# Fitting a minibinder to a MarR family regulator

A protein surface that mixes hydrocarbon with charge poses a double problem: a binder must cover the oily patches without stranding polar groups away from water. The site here, on a MarR family transcriptional regulator from Burkholderiaceae, was such a surface, and the binder was a helical protein of 94 residues. All structures and binding effects described here came from computational prediction, not from experiment.

Target sequence: MQIMSGESLRPTFCDVPFEADGFRTMQSVQLMIRNVVNQRMLIALGVQFSQGSALVHLARSDTMSCQALANLLGCGTSRLTRLAQDLERRALIVRRRNGQDRRALDLSLTSRGMEIAERVPFVVSEAEQVVLGRLSMEERMILKRFLQRILREIDA

Starting binder: DDDDDDSELVLFFVVVIVVSKEEAEEIVEDVSSGGGDDGDDEDAEEAQELLEEFEQMLENLIESVRNGDDSWTLLAQANMAQDVYDDLENLENN

Co-folded model of the target and the binder:
């Protein structure tokens, strides 16, 4: 039984799955923002945003298992392991066998990793200001409410 | 921690990546059907693995929203999911 397992009402004559102008615009703006964030992160700190995010989480806890960090980042352990290996190669973290389970690895920041982690939120804030700082307070309130409503509908 | 609520930037990232699920599925369909050579089977398998990872990451992100996790956690998860989405796009364009 193959009959479109759950997509019985997919638009068959629509060139795009969403309103093309709206979704395309949101994607383009997100791409612009991500590029600003990544560029500033690389120039100022020498790390990608995903790497910086991991460092921030490690800075908020003295030490953390790979699994705990993967959970915070919402990713699988395979992707976390590759991220951790790169951070270790850059001397931003150390990996150490867990005292209770020697097959588990705990992660902690080096001094340089901590220095970078403390700067990440400022770099992100600067990038946010570049893009969203042109909106008035009222416009930002309206945008926020719109986005919150969309999230509630998706969560339902 | 609840002060300032989630910023517009954070909410924007979360919304865009969550609604990208259908497009990610289309990318995998295109990768799986667009080739005909032996290398295409390997790309199709990689694309399917990335999609499964992406979908799990979206479930995790939605759970974090539901739990009221702080803005930094939401932004980090959304950005990590976007990295996986970018990997899917790279397979389609290569």

Each variant was built on the best design so far, the incumbent, and compared with it. Changes always refer to binder residues, and they came in threes, which limited what could be credited to any one.

## F13Q, V15I and W72F

In helix 1, F13 lay against target Q30, I33 and R34, and V15 against target L147, I150 and L151. In helix 3, W72 touched target S53, V56, V120 and V124. What these changes did was boost predicted binding, and the variant became the incumbent.

Q13 hydrogen-bonded through its backbone to target Q30, and I15 added target I154. F72 traded target V124 for F49 and H57. A better-fitting ring or the longer side chain at 15 may have helped.

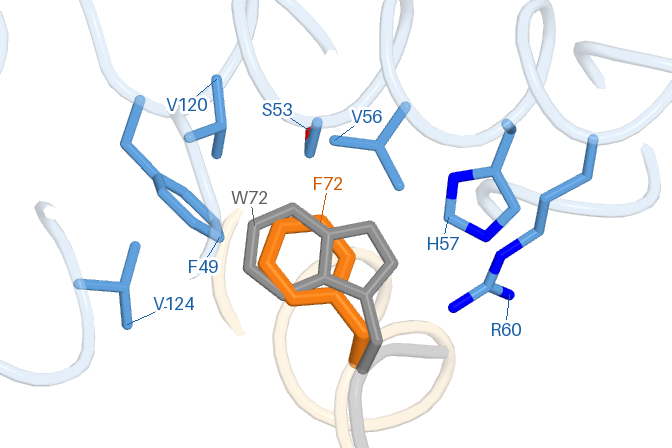
W72F beside target F49, S53, V56 and H57, with the old side chain gray, the new one orange and target residues blue. Throughout, dashed lines are the polar contacts of just the one model drawn; only those that persist from model to model count as bonds in the text.

## L9I, M57S and D83S

L9 touched target I33, E128 and V131, M57 in helix 2 covered target G74 and C75, and D83 formed a salt bridge with target R34. As for predicted binding, it was essentially unaffected, and the incumbent stayed.

I9 added target L132, and S57 hydrogen-bonded to the target G74 backbone. S83 lost the bridge, which was perhaps dispensable because binder D86 also paired with that arginine.

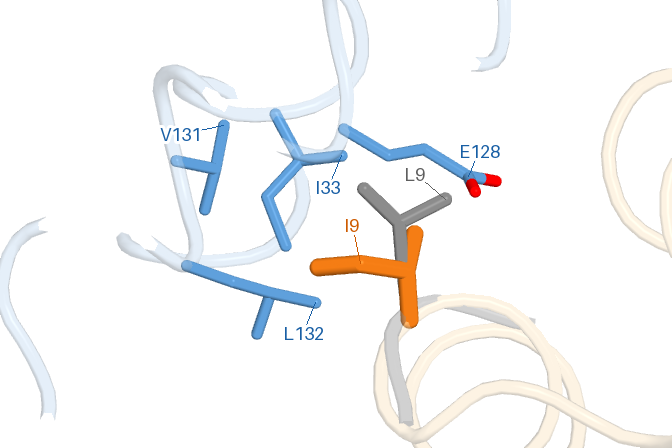
L9I near target I33, E128, V131 and L132.

## D5K, S20D and E53R

D5 grazed target K144, S20 rested on target F23, and E53 paired with target R79. Carrying these changes, the binder was predicted to be far weaker than the incumbent.

K5 had no lasting contact, and D20 hydrogen-bonded to target Q27. R53 put a positive charge beside target R79, and this switch from attraction to repulsion was the likeliest cause.

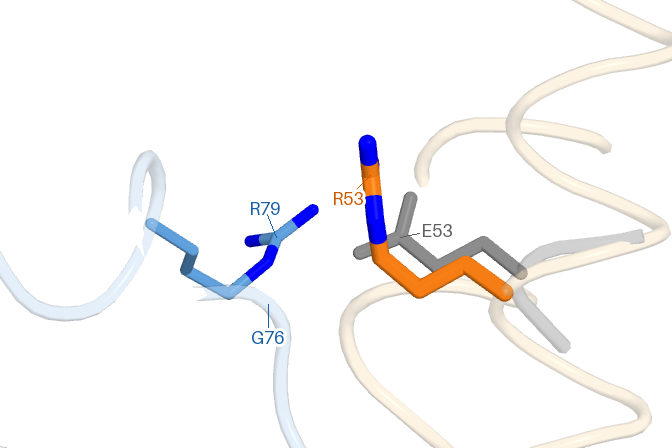
E53R beside target G76 and R79.

## L9V, L11M and T73Q

L9 sat against target I33, E128 and V131, L11 against target L147 and Q148, and T73 hydrogen-bonded to target H57. The set was best thought of as neutral for predicted binding and was not kept.

V9 touched only target E128 and L132, M11 added target K144 and L151, and Q73 met target H57 without the hydrogen bond. Gains and losses may have cancelled.

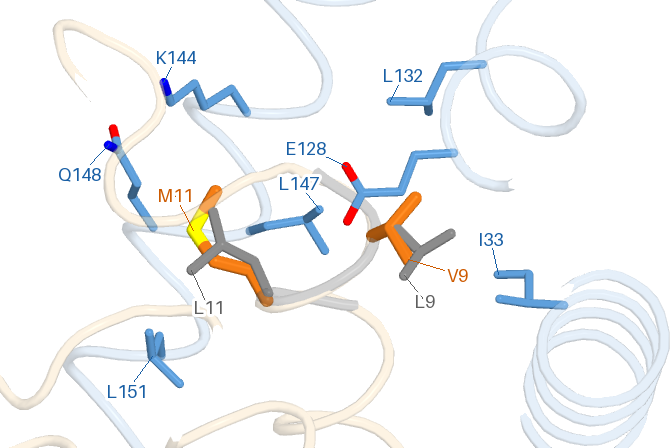
L11M and L9V near target I33, E128, L147 and L151.

## E8N, F12R and E23Q

E8 bridged to target R140 while lying near the like-charged target E128. F12 nestled among target M26, V29, Q30, I33 and L147, and E23 touched target F23 and paired with target R24. This variant's modelled binding was much weaker than the incumbent's.

N8 exchanged its bridge for hydrogen bonds to the target backbone, and Q23 bonded to target Q27. R12 lost target L147 and brought charge into a mostly nonpolar pocket, probably at a high cost in lost hydration.

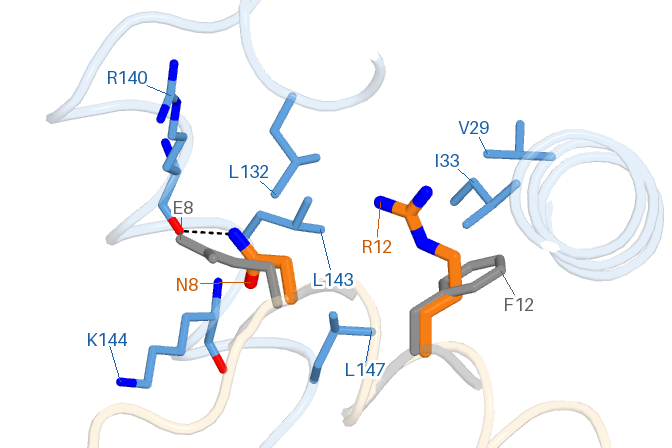
E8N and F12R near target V29, I33, R140 and L147.

## I15K, V16E and V84A

I15 contacted target L147, I150, L151 and I154, V16 target M26 and Q30, and V84 target R79. What the changes did was reduce predicted binding.

K15 lost target L147 and I154 while reaching M26, E16 kept only target Q30, and A84 hardly reached target R79. Placing two charges on helix 1's hydrophobic face plausibly did the damage.

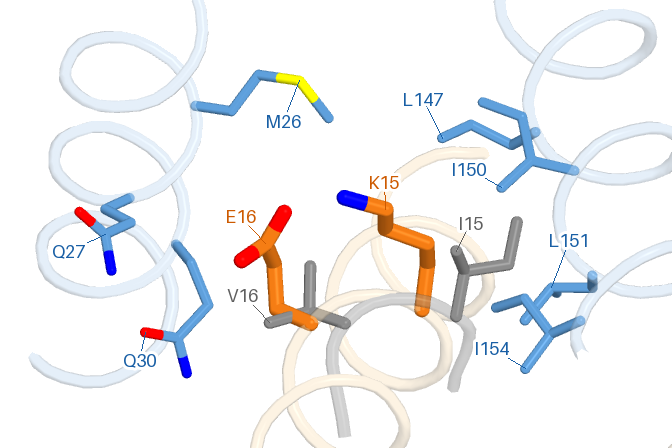
I15K and V16E near target M26, Q30, L147 and I150.

## Q13N, L50Q and I62P

Q13 leaned on target Q30, while in helix 2, L50 and I62 only brushed target R79 and D155, respectively. When it came to computed binding, the variant suffered.

N13 still hydrogen-bonded to target Q30, and the other two remained marginal, so the new contacts explained little. Proline lacks a backbone amide hydrogen and may have disturbed helix 2.

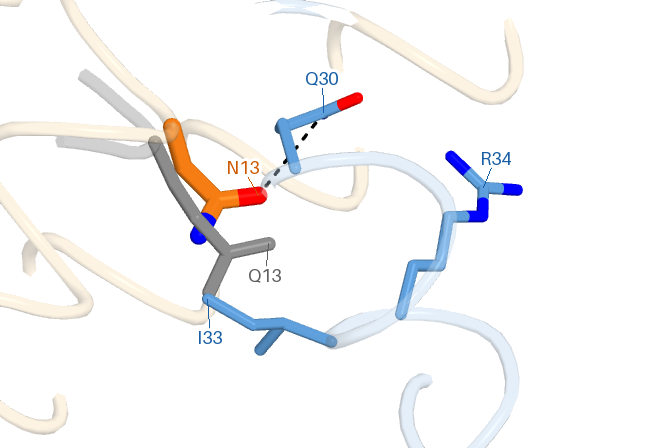
Q13N beside target Q30, I33 and R34.

## L9W, F72D and D87Q

L9 touched target I33, E128 and V131, F72 sat among target F49, S53, V56, H57 and V120, and D87 bridged to target R79. With these changes, the binder was expected to be weaker than the incumbent.

W9 reached target V37 and V124, and Q87 kept only a hydrogen bond to target R79. D72 abandoned the pocket to pair with target R60. That exposed salt bridge probably could not replace the ring's packing.

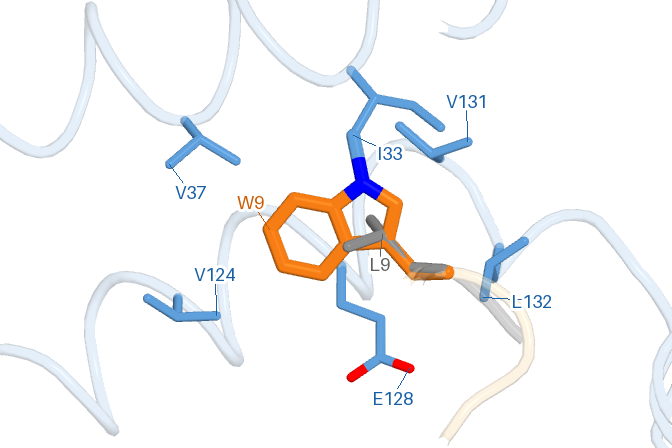
L9W near target I33, V37, V124 and E128.

## S7T, F12I and S20N

S7, in the opening loop, hydrogen-bonded to target E128. F12 filled the pocket around target M26 and V29, and S20 touched target F23. The trio amounted to a neutral change in predicted binding and was set aside.

T7 merely touched target E128, and N20 bonded to target Q27. I12 retained target Q30, I33 and L147, suggesting that a smaller hydrophobic side chain could serve here.

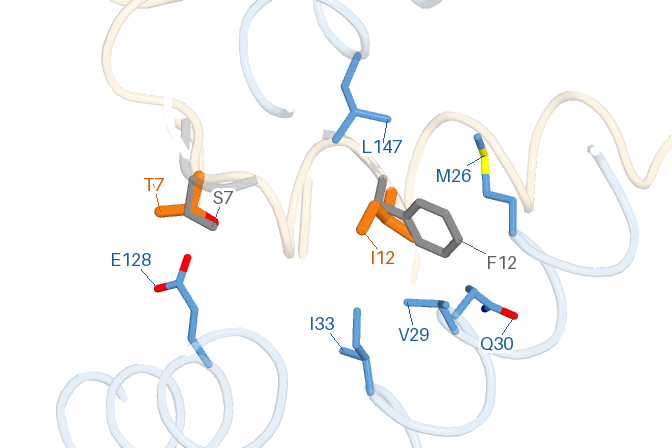
F12I and S7T near target M26, V29, I33 and E128.

## D6I, N79D and Q82L

D6 made a backbone hydrogen bond to target K144. In helix 3, N79 hydrogen-bonded to target R34 and touched target F49, while Q82 lay against R34. This variant's predicted binding was stronger than the incumbent's, and it took over.

I6 preserved the backbone bond, which needs no particular side chain. D79 formed a salt bridge with target R34, and L82 spread across target Q30, L31 and R34. Matching the arginine's charge while covering nearby hydrocarbon may explain the gain.

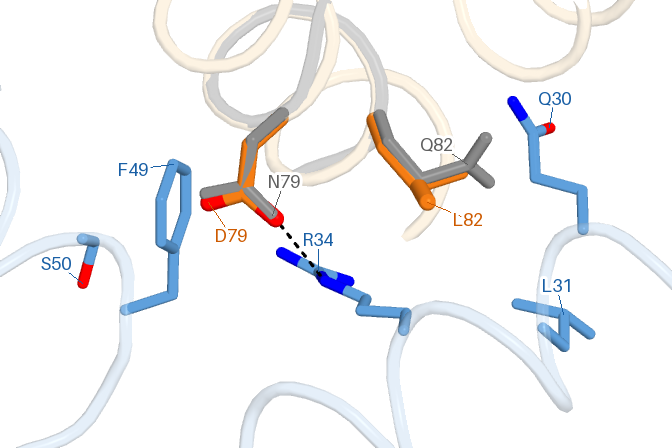
N79D and Q82L around target Q30, L31, R34 and F49.

## L75F, D83S and E92Y

L75 touched target F49, D83 bridged to target R34, and E92 had no persistent partner. What the changes did was leave modelled binding about as it was, so they were dropped.

F75 added target V37 and V124, S83 again lost the bridge, and Y92 remained uninvolved. The extra packing was either worth little or offset by that loss.

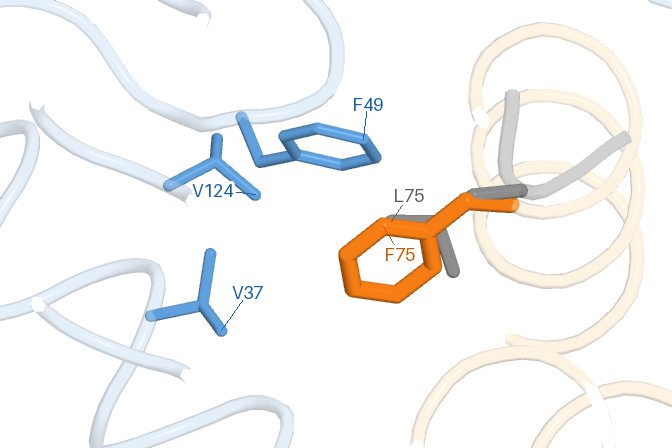
L75F near target V37, F49 and V124.

## V18I, V28A and M57S

V18 touched target I154, V28 made no regular contact, and M57 rested on target C75. Predicted binding was largely unaffected, and the incumbent held.

I18 kept the same partner, and A28 found none. S57 again bonded to the target G74 backbone, while binder N60 lost its bond there, so one interaction may simply have replaced another.

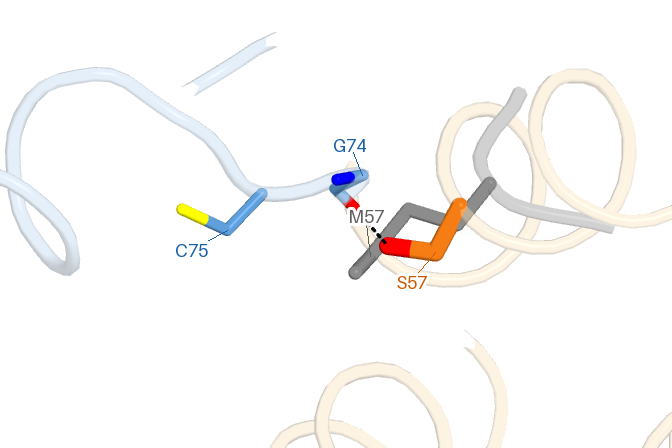
M57S beside target G74 and C75.

## F12I, I17L and E23V

F12 occupied its pocket, I17 skimmed target Q30, and E23 touched target F23. Carrying these changes, the binder was predicted to be weaker than the incumbent.

I12 lost target M26, while L17 and V23 kept their predecessors' contacts. F12I had appeared earlier in a neutral variant, so the accompanying changes or the newer incumbent probably mattered; the contacts did not settle which.

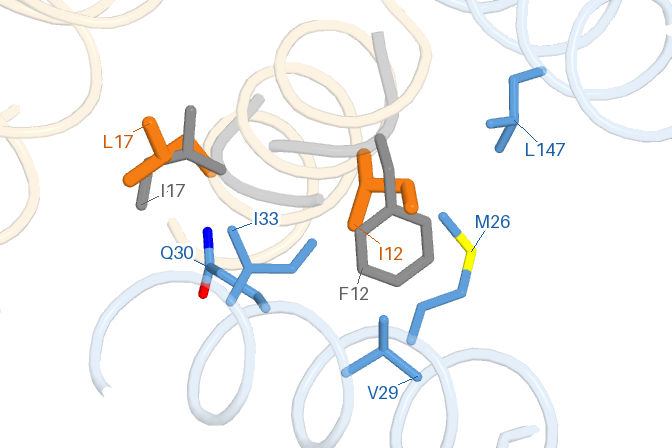
F12I and I17L near target M26, V29, Q30 and I33.

## D4N, E23Q and R66E

D4 had no stable partner, E23 lay on target F23, and R66 bridged to target D155. These were best regarded as neutral for computed binding and were not adopted.

N4 brushed target K144 and Q148, and Q23 stayed on target F23. E66 faced target D155 with a like charge, perhaps tolerated because water could screen the pair at the target's chain end.

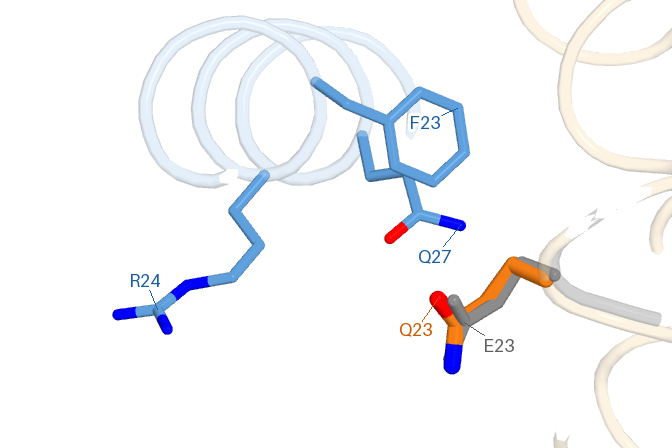
E23Q near target F23, R24 and Q27.

## E8R, D70P and F72L

E8 paired with target R140 near target E128, the loop residue D70 paired with target R60, and F72 lay between target F49 and V120. This variant's predicted binding was on par with that of the incumbent, which remained.

R8 made hydrogen bonds with target E128 and R140 but approached the positive target K144. P70 lost contact, and L72 touched target F49, P121 and V124. Leucine apparently supplied enough nonpolar bulk.

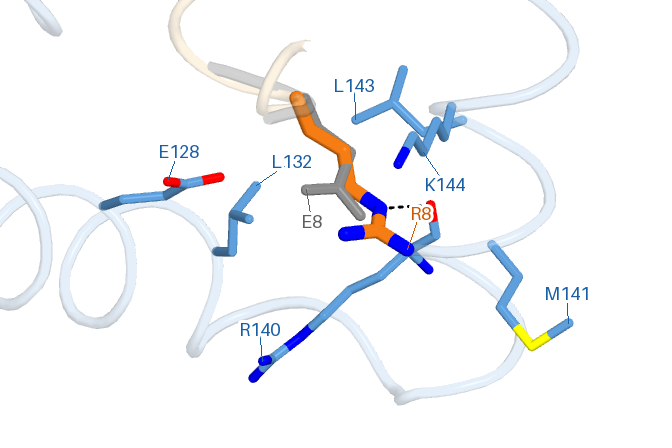
E8R among target E128, L132, R140 and K144.

## S7E, E8R and Q77A

S7 hydrogen-bonded to target E128, and E8 bridged to target R140. Q77 bonded to the target L72 backbone and touched target L73 and G74. What this combination did was lower predicted binding.

E7 and R8 formed salt bridges with target K144 and E128, respectively, while A77 scarcely reached target L73. Since E8R had been tolerated before, suspicion fell on the hydrogen bonds lost at 7 and 77.

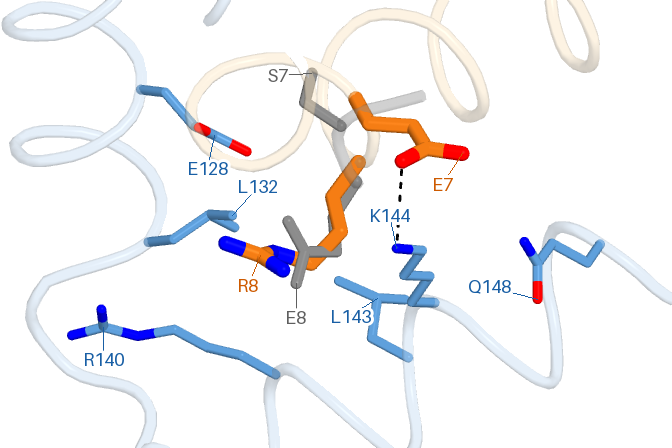
E8R and S7E near target E128, R140 and K144.

## E8K, Y85L and D86E

E8 paired with target R140, Y85 hydrogen-bonded to target Q27, and D86 paired with target R34. Here, modelled binding suffered severely.

K8 lay against target L132, R140 and K144 without a bridge, L85 left the interface, and E86 kept its pairing. The lost tyrosine bond or the unpaired lysine may have contributed, though neither clearly explained so large a drop.

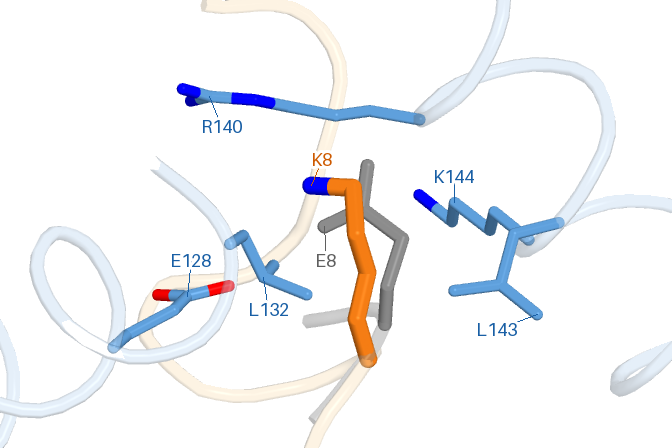
E8K among target E128, L132, R140 and K144.

## I6V, E8V and R66E

I6 made a backbone bond to target K144, while E8 and R66 bridged to target R140 and D155, respectively. With these changes, the binder was predicted to be about as strong as the incumbent, which stayed.

V6 only grazed target K144, V8 settled against target L132, L143 and K144, and E66 again neighboured target D155. Neither bridge seemed essential, and nonpolar packing may have compensated at 8.

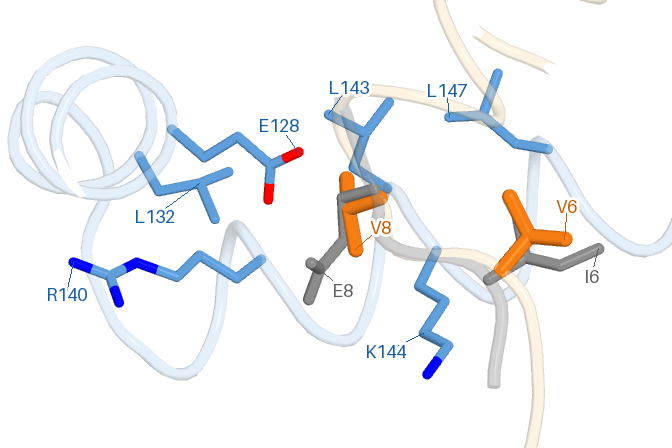
E8V and I6V near target L132, L143 and K144.

## The resulting design

The best design combined F13Q, V15I and W72F with D6I, N79D and Q82L. It was predicted to bind better than the start, with a confidently modelled interface.

Final binder: DDDDDISELVLFQVIVIVVSKEEAEEIVEDVSSGGGDDGDDEDAEEAQELLEEFEQMLENLIESVRNGDDSFTLLAQADMALDVYDDLENLENN

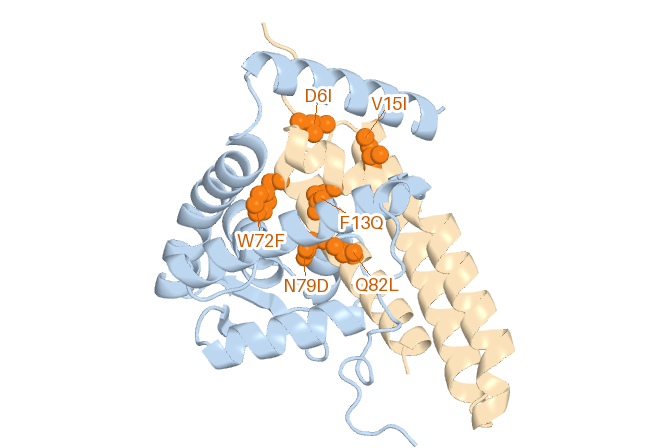
The final complex, with the target pale blue, the binder pale orange and side chains differing from the start as orange spheres.

## What this target wants

The predictions favored a hydrophobic face on binder helix 1, with F12, I15 and V16 covering the target surface from M26 and I33 to L147 and L151. They also favored a nonpolar side chain at binder 72, near target F49. Every variant that put a charge at one of these positions fared worse.

Around the target's arginines, the models favored acids: binder D79 and D86 at target R34, with L82 packed alongside, and binder E53 and D87 at target R79. The hydrogen bonds of binder Q77 and Y85 looked worth preserving, whereas the salt bridges at binder 8, 66, 70 and 83 could be given up in some combinations.

With the caution that no change was tested alone, the predictions argued against burying charge, facing target R79 with another cation, and placing proline within helix 2.